Design review of an antibody Fv against 50S ribosomal protein L7ae

A phenylalanine in a loop of the target, 50S ribosomal protein L7ae, was the only aromatic residue in the site this antibody Fv covered. Together with a proline and an isoleucine, it formed a small hydrophobic patch on a surface rich in lysines and acidic side chains.

Target sequence: MVEDIKSVYGFIEKVAEKGKIVKGVNEVTKHIERGNAKLVVSAQDVDPKEIVMHLPILCKEKGVPFIEVPSKTELGKSAKLPVNCSSIAIIDFGGLDDEAKNIIEKLTNK

Starting design: VH: QVQLVQSGAEVKKPGSSVKVSCKASGGSFTFSNMHWVRQAPGQGLEWIGRILPYSDYINYNQKFKGRATITADKSTSTAYMELSSLRSEDTAVYYCARGDDLFSTLMGYWGQGTLVTVSS VL: QIQLTQSPSSLSASVGDRVTITCSASSSDGDLYWYQQKPGKAPKAWIYYADTLASGVPSRFSGSGSGTDYTLTISSLQPEDFATYYCQQYYSDSLTFGGGTKVEIK

Computed backbone of the complex, before any changes:
């Protein structure tokens, strides 16, 4: 579990460099609705929780894989932000497809 | 290399149904959108719908909702499109097409096409 | 619902001509793609994301545009370029093809 979460943060950091990520709940929501979000990651320590509570429901409706991670601080760092980040959406894996597949199979509903 | 092989040509009577299969090899069947597109003789391309086998997330062109049923079998890497209540205007070549990358909505790989003829 | 309008529906041109095909989309938020189709064959992906050539597509092809207006240009038409070209847009789980532009030899 700890190793799995560390691998998710590391993966996000690679995709932020090689692929395309959108950041923040409004942008994430927009890209899920457009149908171009490939993977959504949300932080569990967001307060108030209402900010991100719609994301797992919307992802299920749109067939988008969804992962929760414990720390908005680590999520922000992984996404190359100087601030906390409540959620991100990956639009382009940047050639990291094998790593993406492994993470999705391991950490999301099959 | 991704390959899509479709079932053979069919001749059908009006009012019947047809089920076209599309077997995929190469790439990731589970994480790739499979589209169905048809083309009537001398006409343009018409999107029928798509399925993402990972989640069984399915979308249909509104024109075909209620008549088309798209399914996927992950164990055989095969997608299916069934069209019911066939009419003469359903005579067309039916293609399956698959995305290039994981979760991509592009149609980078195409099957050979299946001619479905609806004649009275 | 997305609507795509291609223009012209057909054109006749000579080898060496510069050819421009247009595609107008009803939505500015969608991604735009181009396909080439020769008679009796399945379509081939030709241009991705309005301007990125698919692998193996000759550099005489180019795509441009944004928002609602897009073009496919062939700078110097070759015999193998006579085909029908379709634009396609994907937006909000809706996918639509344009009506096609048939490029014929004059």
């Amino acid at each position: 579990m700890v190793e799995d979460i560390k691998s998710v943060y590391g993966f996000i950091e690679k995709v932020a460099e090689k692929g395309k990520i959108v950041k923040g709940v409004n942008e994430v929501t927009k890209h899920i609705e457009r149908g171009n979000a490939k993977l959504v990651v949300s932080a569990q320590d967001v307060d108030p929780k209402e900010i991100v509570m719609h994301l797992p429901i919307l992802c299920k409706e749109k067939g988008v894989p969804f992962i929760e991670v414990p720390s908005k601080t680590e999520l922000g760092k992984s996404a190359k932000l100087p601030v906390n980040c409540s959620s991100i959406a990956i639009i382009d894996f940047g050639g990291l497809d094998d790593e993406a597949k492994n993470i999705i199979e391991k950490l999301t509903n099959k | 290399q991704v390959q899509l092989v479709q079932s053979g040509a069919e001749v059908k009577k009006p009012g019947s149904s047809v089920k076209v299969s599309c077997k995929a090899s190469g790439g990731s069947f589970t994480f790739s959108n499979m589209h169905w597109v048809r083309q009537a003789p001398g006409q343009g391309l018409e999107w029928i719908g798509r399925i993402l086998p990972y989640s069984d997330y399915i979308n249909y062109n509104q024109k075909f909702k209620g008549r088309a049923t798209i399914t996927a079998d992950k164990s055989t890497s095969t997608a299916y499109m069934e069209l019911s209540s066939l009419r003469s205007e359903d005579t067309a070549v039916y293609y399956c097409a698959r995305g290039d990358d994981l979760f991509s909505t592009l149609m980078g790989y195409w099957g050979q096409g299946t001619l479905v003829t609806v004649s009275s | 619902q997305i609507q795509l309008t291609q223009s012209p529906s057909s054109l006749s041109a000579s080898v060496g001509d510069r050819v421009t095909i247009t595609c107008s989309a009803s939505s500015s938020d969608g991604d735009l793609y181009w396909y080439q189709q020769k008679p009796g064959k399945a379509p081939k992906a030709w241009i991705y994301y309005a301007d990125t050539l698919a692998s193996g597509v000759p550099s005489r092809f180019s795509g441009s545009g944004s928002g609602t207006d897009y073009t496919l240009t062939i700078s110097s038409l070759q015999p193998e370029d006579f085909a029908t070209y379709y634009c396609q847009q994907y937006y909000s789980d809706s996918l639509t093809f344009g009506g096609g532009t048939k490029v014929e030899i004059k």

All structures and binding effects described here were computed rather than measured, and experiments might show something different. Numbering runs sequentially along each chain and follows no antibody scheme. Binder residues carry the label VH or VL, and all others belong to the target.

In the starting design, CDR-H3 lay across target Lys38 and Phe93, and CDR-H1 rested on the helix bearing target Ile104. CDR-H2 reached from target Glu61 to the C-terminal tail, while CDR-L3 met the stretch from target Glu33 to Gly35. Each mutant was made from the best design so far and compared with it.

1. VH T105N changed a CDR-H3 threonine that only grazed target Gly35. Given this mutation, the binder was predicted to bind better than the starting design, and the change was carried forward. The asparagine made the same marginal contact, so the contacts did not explain the gain.

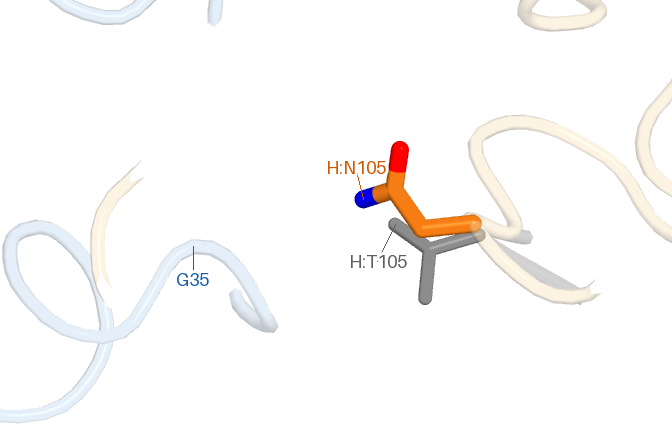
VH T105N beside target Gly35, with the old side chain in gray, the new one in orange and the target in blue. Dashes in these pictures mark polar contacts in a single prediction; only those that persist from model to model count as bonds in the text.

2. VH F103G + VL D93T altered both CDR3 loops. The phenylalanine had packed against target Lys38, Pro65, Phe93 and Ile104, and the aspartate had formed a salt bridge with target Lys62. When the pair was introduced, predicted binding declined sharply, and the mutant was set aside. It could not be placed reliably on the target. Glycine probably left the hydrophobic patch uncovered, and threonine had no charge to offer the lysine, but the cost of each could not be separated.

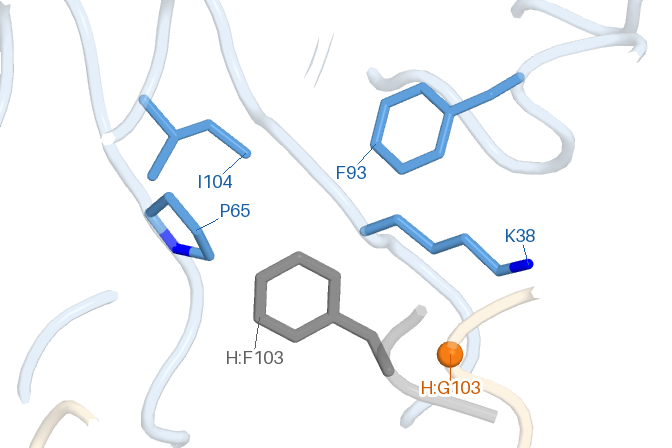
VH F103G, with the mutant laid onto the earlier design's pose, among target Lys38, Pro65, Phe93 and Ile104.

3. VH F31V shortened the CDR-H1 residue that lay against Lys101, Ile104 and Glu105 on the target helix. Against the best design so far, modelled binding was far weaker, and the phenylalanine stayed. No dependable bound arrangement emerged. Valine is hydrophobic too, but it was probably too short to cover the isoleucine and the aliphatic stems of the charged residues around it.

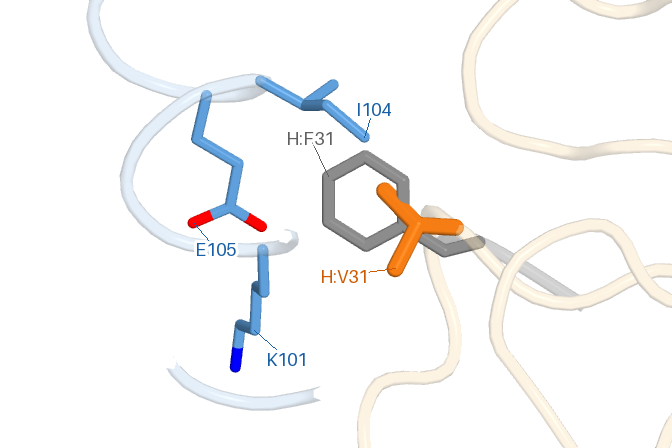
VH F31V beside target Lys101, Ile104 and Glu105.

4. VL Y90F removed the hydroxyl from a CDR-L3 tyrosine that rested on target Gly35. With this mutation, the binder was expected to bind about as well as before, so it was not adopted. The ring still lay on the glycine, and new packing appeared between VH Leu102 and target Lys101 and between VL Asp29 and target Arg34. The hydroxyl seemed to matter little in this background.

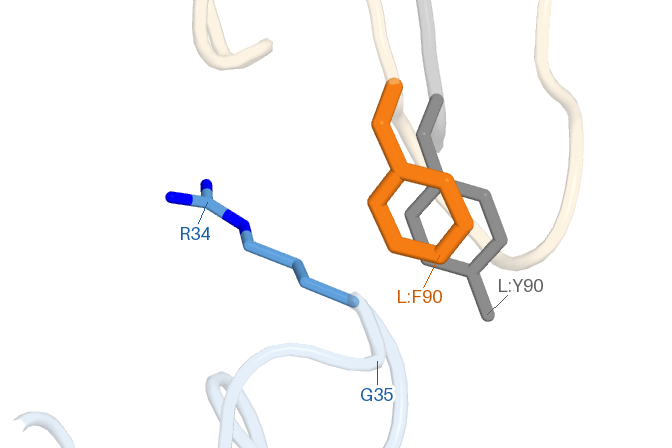
VL Y90F beside target Arg34 and Gly35.

5. VL Y90D + VL D93G replaced the CDR-L3 ring on target Gly35 with an acid and removed the aspartate paired with target Lys62. Once both were introduced, computed binding fell steeply, and neither was kept. The modelling gave no trustworthy complex. The lost salt bridge, a carboxylate in a space suited to a ring and a loop loosened by glycine were all plausible causes.

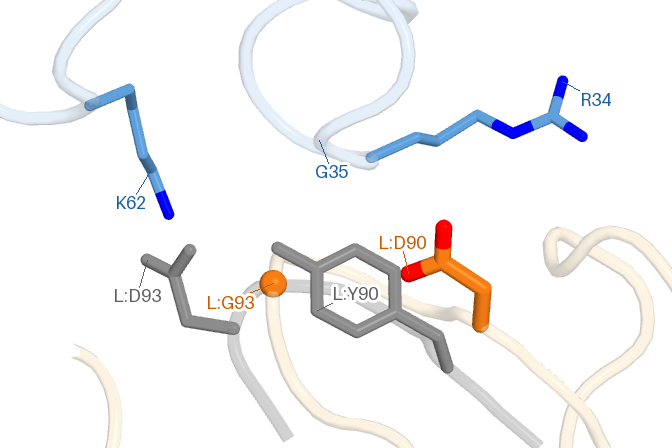
VL Y90D + VL D93G near target Arg34, Gly35 and Lys62.

6. VH F31N put a small polar amide in place of the ring that covered target Lys101, Ile104 and Glu105. Compared with the best design so far, the mutant was predicted to be far weaker and was dropped. Its position on the target was uncertain. Since a small hydrophobic residue and a small polar one had fared alike, the breadth of the phenyl ring was the likely requirement.

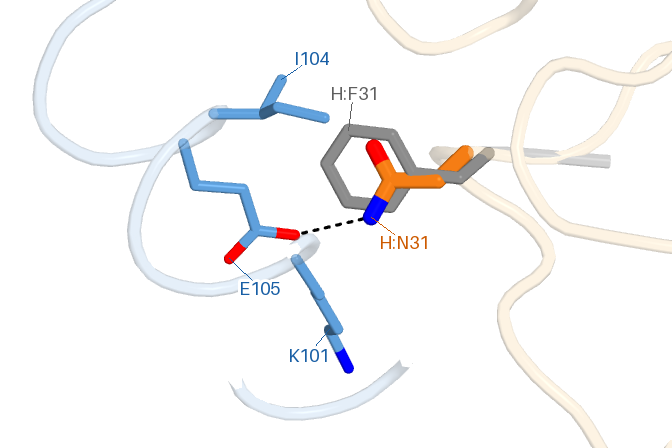
VH F31N beside target Lys101, Ile104 and Glu105.

7. VH S32Y + VH Y57F changed a CDR-H1 serine with no consistent target contact and a CDR-H2 tyrosine that packed along target Glu61, Lys62 and Gly63. That tyrosine also hydrogen-bonded to the backbone of target Glu61. Given both mutations, the binder was predicted to bind better, and it became the best design so far. VH Phe57 kept the packing without the hydrogen bond, and VH Tyr32 brushed target Lys101. Elsewhere, VH Leu102 gained packing against that lysine, while VH Asp101 came near the like charge of target Asp92. Closer coverage of the helix may have helped, but neither mutation could be credited alone.

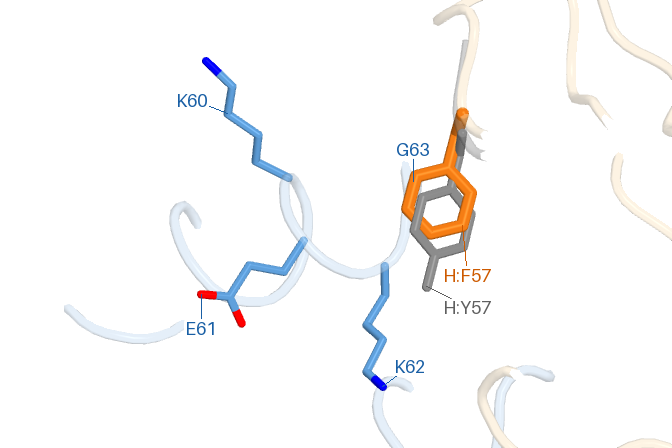
VH Y57F beside target Lys60, Glu61, Lys62 and Gly63.

8. VL S92Q lengthened a CDR-L3 serine that hydrogen-bonded to target Lys62 and the backbone of target Glu33, and shared a backbone-to-backbone bond with target Arg34. When it was introduced, modelled binding declined greatly, and the serine was retained. Only the backbone bond to target Arg34 survived. The short serine apparently held its hydroxyl at a distance that suited its partners, whereas the glutamine amide would have overshot them.

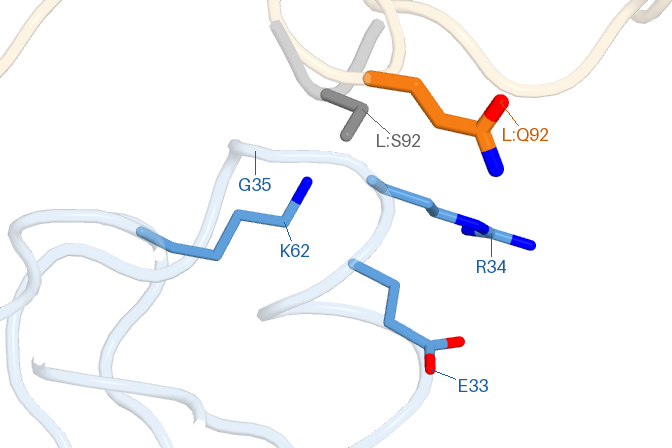
VL S92Q among target Glu33, Arg34, Gly35 and Lys62.

9. VH Y54S removed a CDR-H2 tyrosine that packed against target Ile104 and Lys110 and hydrogen-bonded to target Thr108. Relative to the best design so far, predicted binding was roughly equivalent, and the mutation was not taken up. The serine only skimmed target Lys110. VH Arg50 gained a hydrogen bond to the backbone of target Lys62, and VL Tyr90 and VL Tyr91 gained packing on target Arg34 and Glu33, respectively. VL Ser92 lost its backbone bond to target Arg34. Either the tyrosine contributed less than its contacts suggested, or these adjustments made up for it.

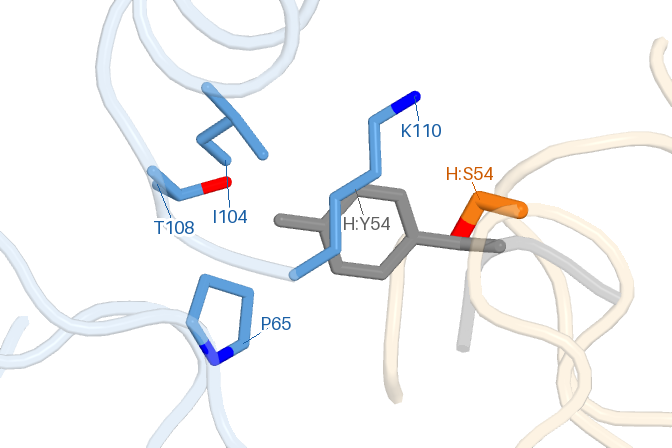
VH Y54S near target Pro65, Ile104, Thr108 and Lys110.

10. VL Y90S exchanged the ring on target Gly35 for a small polar side chain. With this mutation, the binder was expected to bind much as before, and the best design so far was left unchanged. The serine made no lasting contact with the target, which suggested that the tyrosine had brought little net benefit.

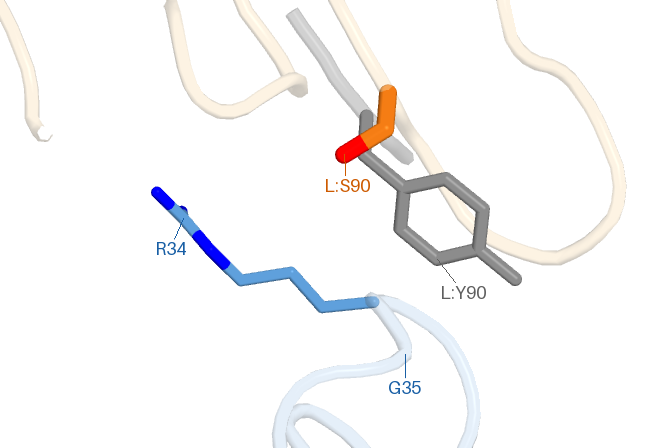
VL Y90S beside target Arg34 and Gly35.

11. VL Y90F again took the hydroxyl off the tyrosine on target Gly35, now in a design carrying VH S32Y + VH Y57F. When it was introduced here, predicted binding improved, and the mutation was carried forward. The phenylalanine packed on the same glycine, whose lack of a side chain lets a ring approach the backbone. Shedding the hydroxyl may have made that ring easier to bury, but the contacts did not explain why the same change had been neutral in mutant 4.

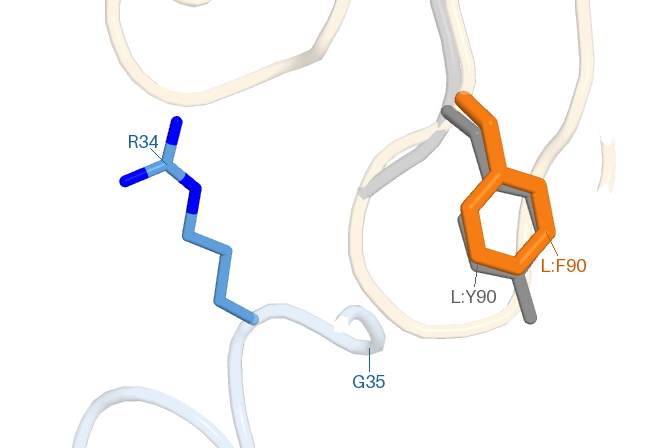
VL Y90F with target Arg34 and Gly35.

12. VH Y32E + VL D31Q replaced the CDR-H1 tyrosine that brushed target Lys101 and a CDR-L1 aspartate that formed a salt bridge with target Arg34. Against the best design so far, computed binding was far weaker, and both were discarded. No reliable placement was found. Glutamine could not have preserved the charge pairing, and the new glutamate may have been repelled by acids on the target helix. Neither mutation was tested alone.

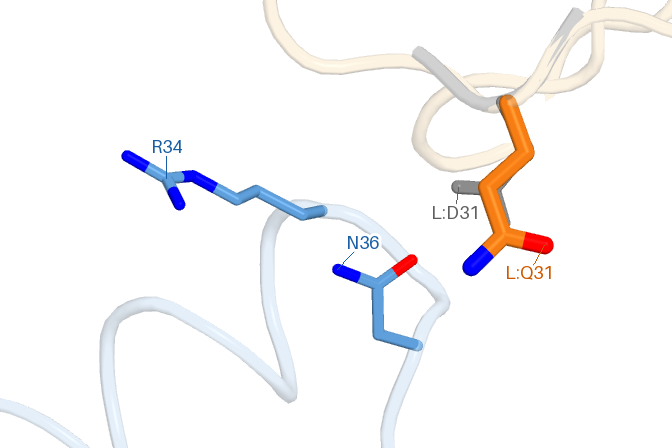
VL D31Q beside target Arg34 and Asn36.

13. VH Y54L + VH S55R changed neighbours in CDR-H2. The tyrosine had packed against target Ile104 and Lys110 and hydrogen-bonded to target Thr108, while the serine had scarcely reached target Lys110. Given the pair, the binder was predicted to bind better, and both were kept. VH Leu54 made only light contact with target Ile104 and Glu105, but VH Arg55 hydrogen-bonded to target Thr108 and the backbone of target Asn109. Arginine's reach and hydrogen-bond donors probably suited the exposed tail, although its share of the gain was not isolated.

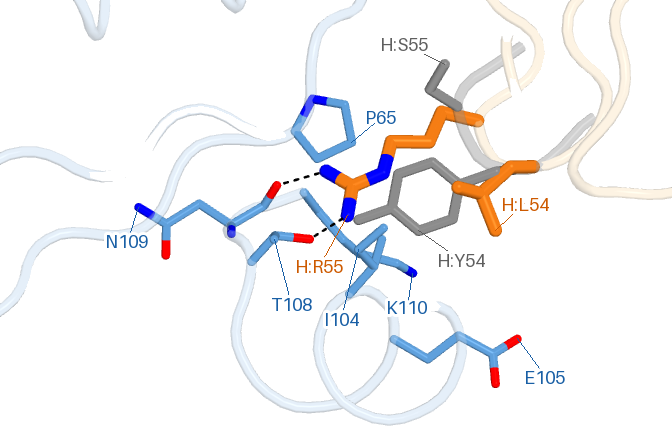
VH Y54L + VH S55R near target Pro65, Ile104, Glu105, Thr108, Asn109 and Lys110.

14. VL F90M substituted a flexible hydrophobic chain for the ring on target Gly35. When it was introduced, modelled binding declined, and the phenylalanine stayed. Methionine lost the packing on the glycine and only grazed target Arg34. A flat ring seemed to fit this piece of backbone better, so hydrophobicity alone was probably not enough.

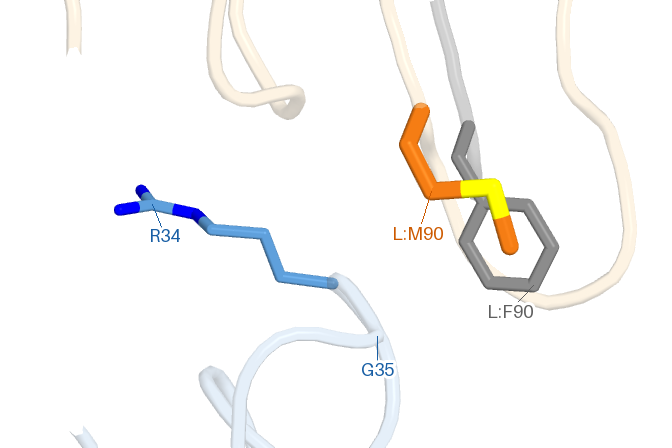
VL F90M beside target Arg34 and Gly35.

15. VH F31Y + VL Y91H added a hydroxyl to the ring on target Lys101, Ile104 and Glu105, and replaced a CDR-L3 tyrosine that lay against target Glu33 and Arg34. Compared with the best design so far, the mutant was predicted to be much weaker and was not kept. VH Tyr31 hydrogen-bonded to target Glu105 but no longer packed on target Ile104, and VL His91 hardly reached either of the old partners. VH Asn105 gained a hydrogen bond to the backbone of target Gly35, while VH Arg55 lost its bond to target Asn109. Lost packing at either mutated position may have outweighed the new hydrogen bonds.

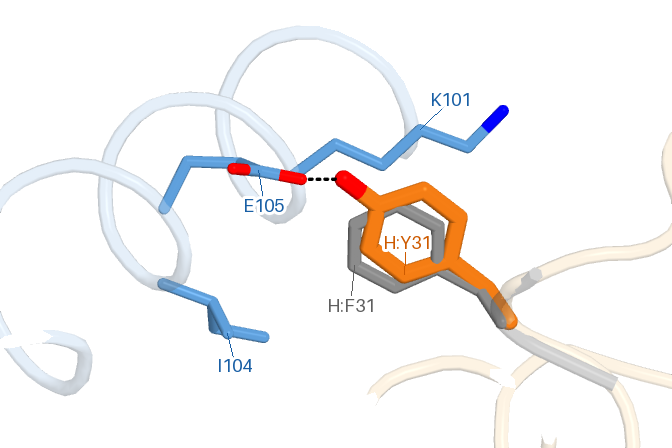
VH F31Y beside target Lys101, Ile104 and Glu105.

16. VH L102K placed a charge in CDR-H3, where the leucine had packed against target Phe93, Asp97 and Lys101 and its backbone had hydrogen-bonded to target Lys38. With this mutation, the binder was expected to bind far worse, and the leucine was retained. The Fv shifted on the target, leaving the new lysine against target Asp92. VH Phe31 moved off target Glu105 and onto Phe93 and Ala100, and target Lys38 packed with VH Tyr32 instead of VH Phe103. A positive charge was probably hard to accommodate on a hydrophobic patch flanked by lysines.

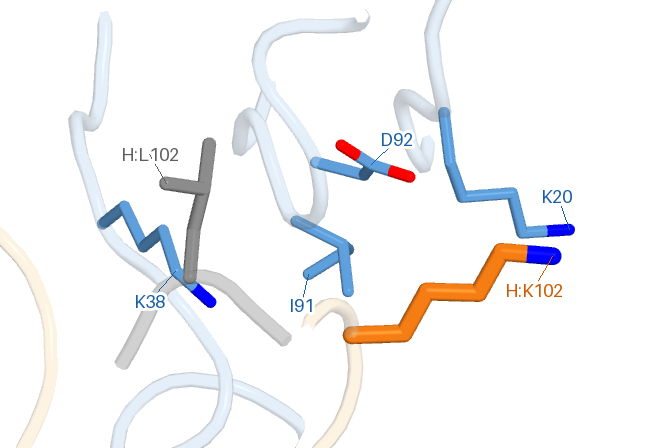
VH L102K, with the old binder laid onto the new pose, near target Lys20, Lys38, Ile91 and Asp92.

The best design overall was mutant 13, which carried VH S32Y + VH Y54L + VH S55R + VH Y57F + VH T105N + VL Y90F. It was predicted to bind far better than the starting design, and its interface was modelled with moderate confidence.

Final design: VH: QVQLVQSGAEVKKPGSSVKVSCKASGGSFTFYNMHWVRQAPGQGLEWIGRILPLRDFINYNQKFKGRATITADKSTSTAYMELSSLRSEDTAVYYCARGDDLFSNLMGYWGQGTLVTVSS VL: QIQLTQSPSSLSASVGDRVTITCSASSSDGDLYWYQQKPGKAPKAWIYYADTLASGVPSRFSGSGSGTDYTLTISSLQPEDFATYYCQQFYSDSLTFGGGTKVEIK

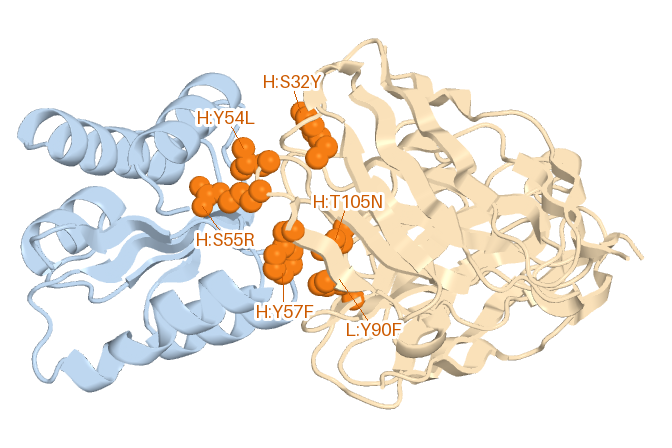
The whole final complex, with the target in pale blue, the binder in pale orange and the side chains that differ from the start as orange spheres.

The predictions favored a hydrophobic core, with VH Phe31 on the target helix at Ile104 and VH Leu102 and VH Phe103 around target Phe93. Single mutations supported the first two, whereas VH Phe103 was changed only in a pair. At the polar edge, they favored a short hydrogen-bonding serine at VL 92. Acids at VL 31 and VL 93, facing target Arg34 and Lys62, also looked worth keeping, although that evidence came from paired mutations and the VL Asp93 salt bridge was not among the final contacts.

Around this core, the predictions favored phenylalanine at VL 90 over target Gly35, at least in the later background, and asparagine at VH 105. VH Tyr32 with VH Phe57, and VH Leu54 with VH Arg55, were favored as pairs, the latter placing a long hydrogen-bond donor at the target's tail. VH 54 did not appear to need a ring. The changes most clearly predicted to weaken binding, and so the ones to avoid, were a smaller side chain at VH 31, a positive charge at VH 102, a longer side chain at VL 92 and, less severely, methionine in place of VL Phe90.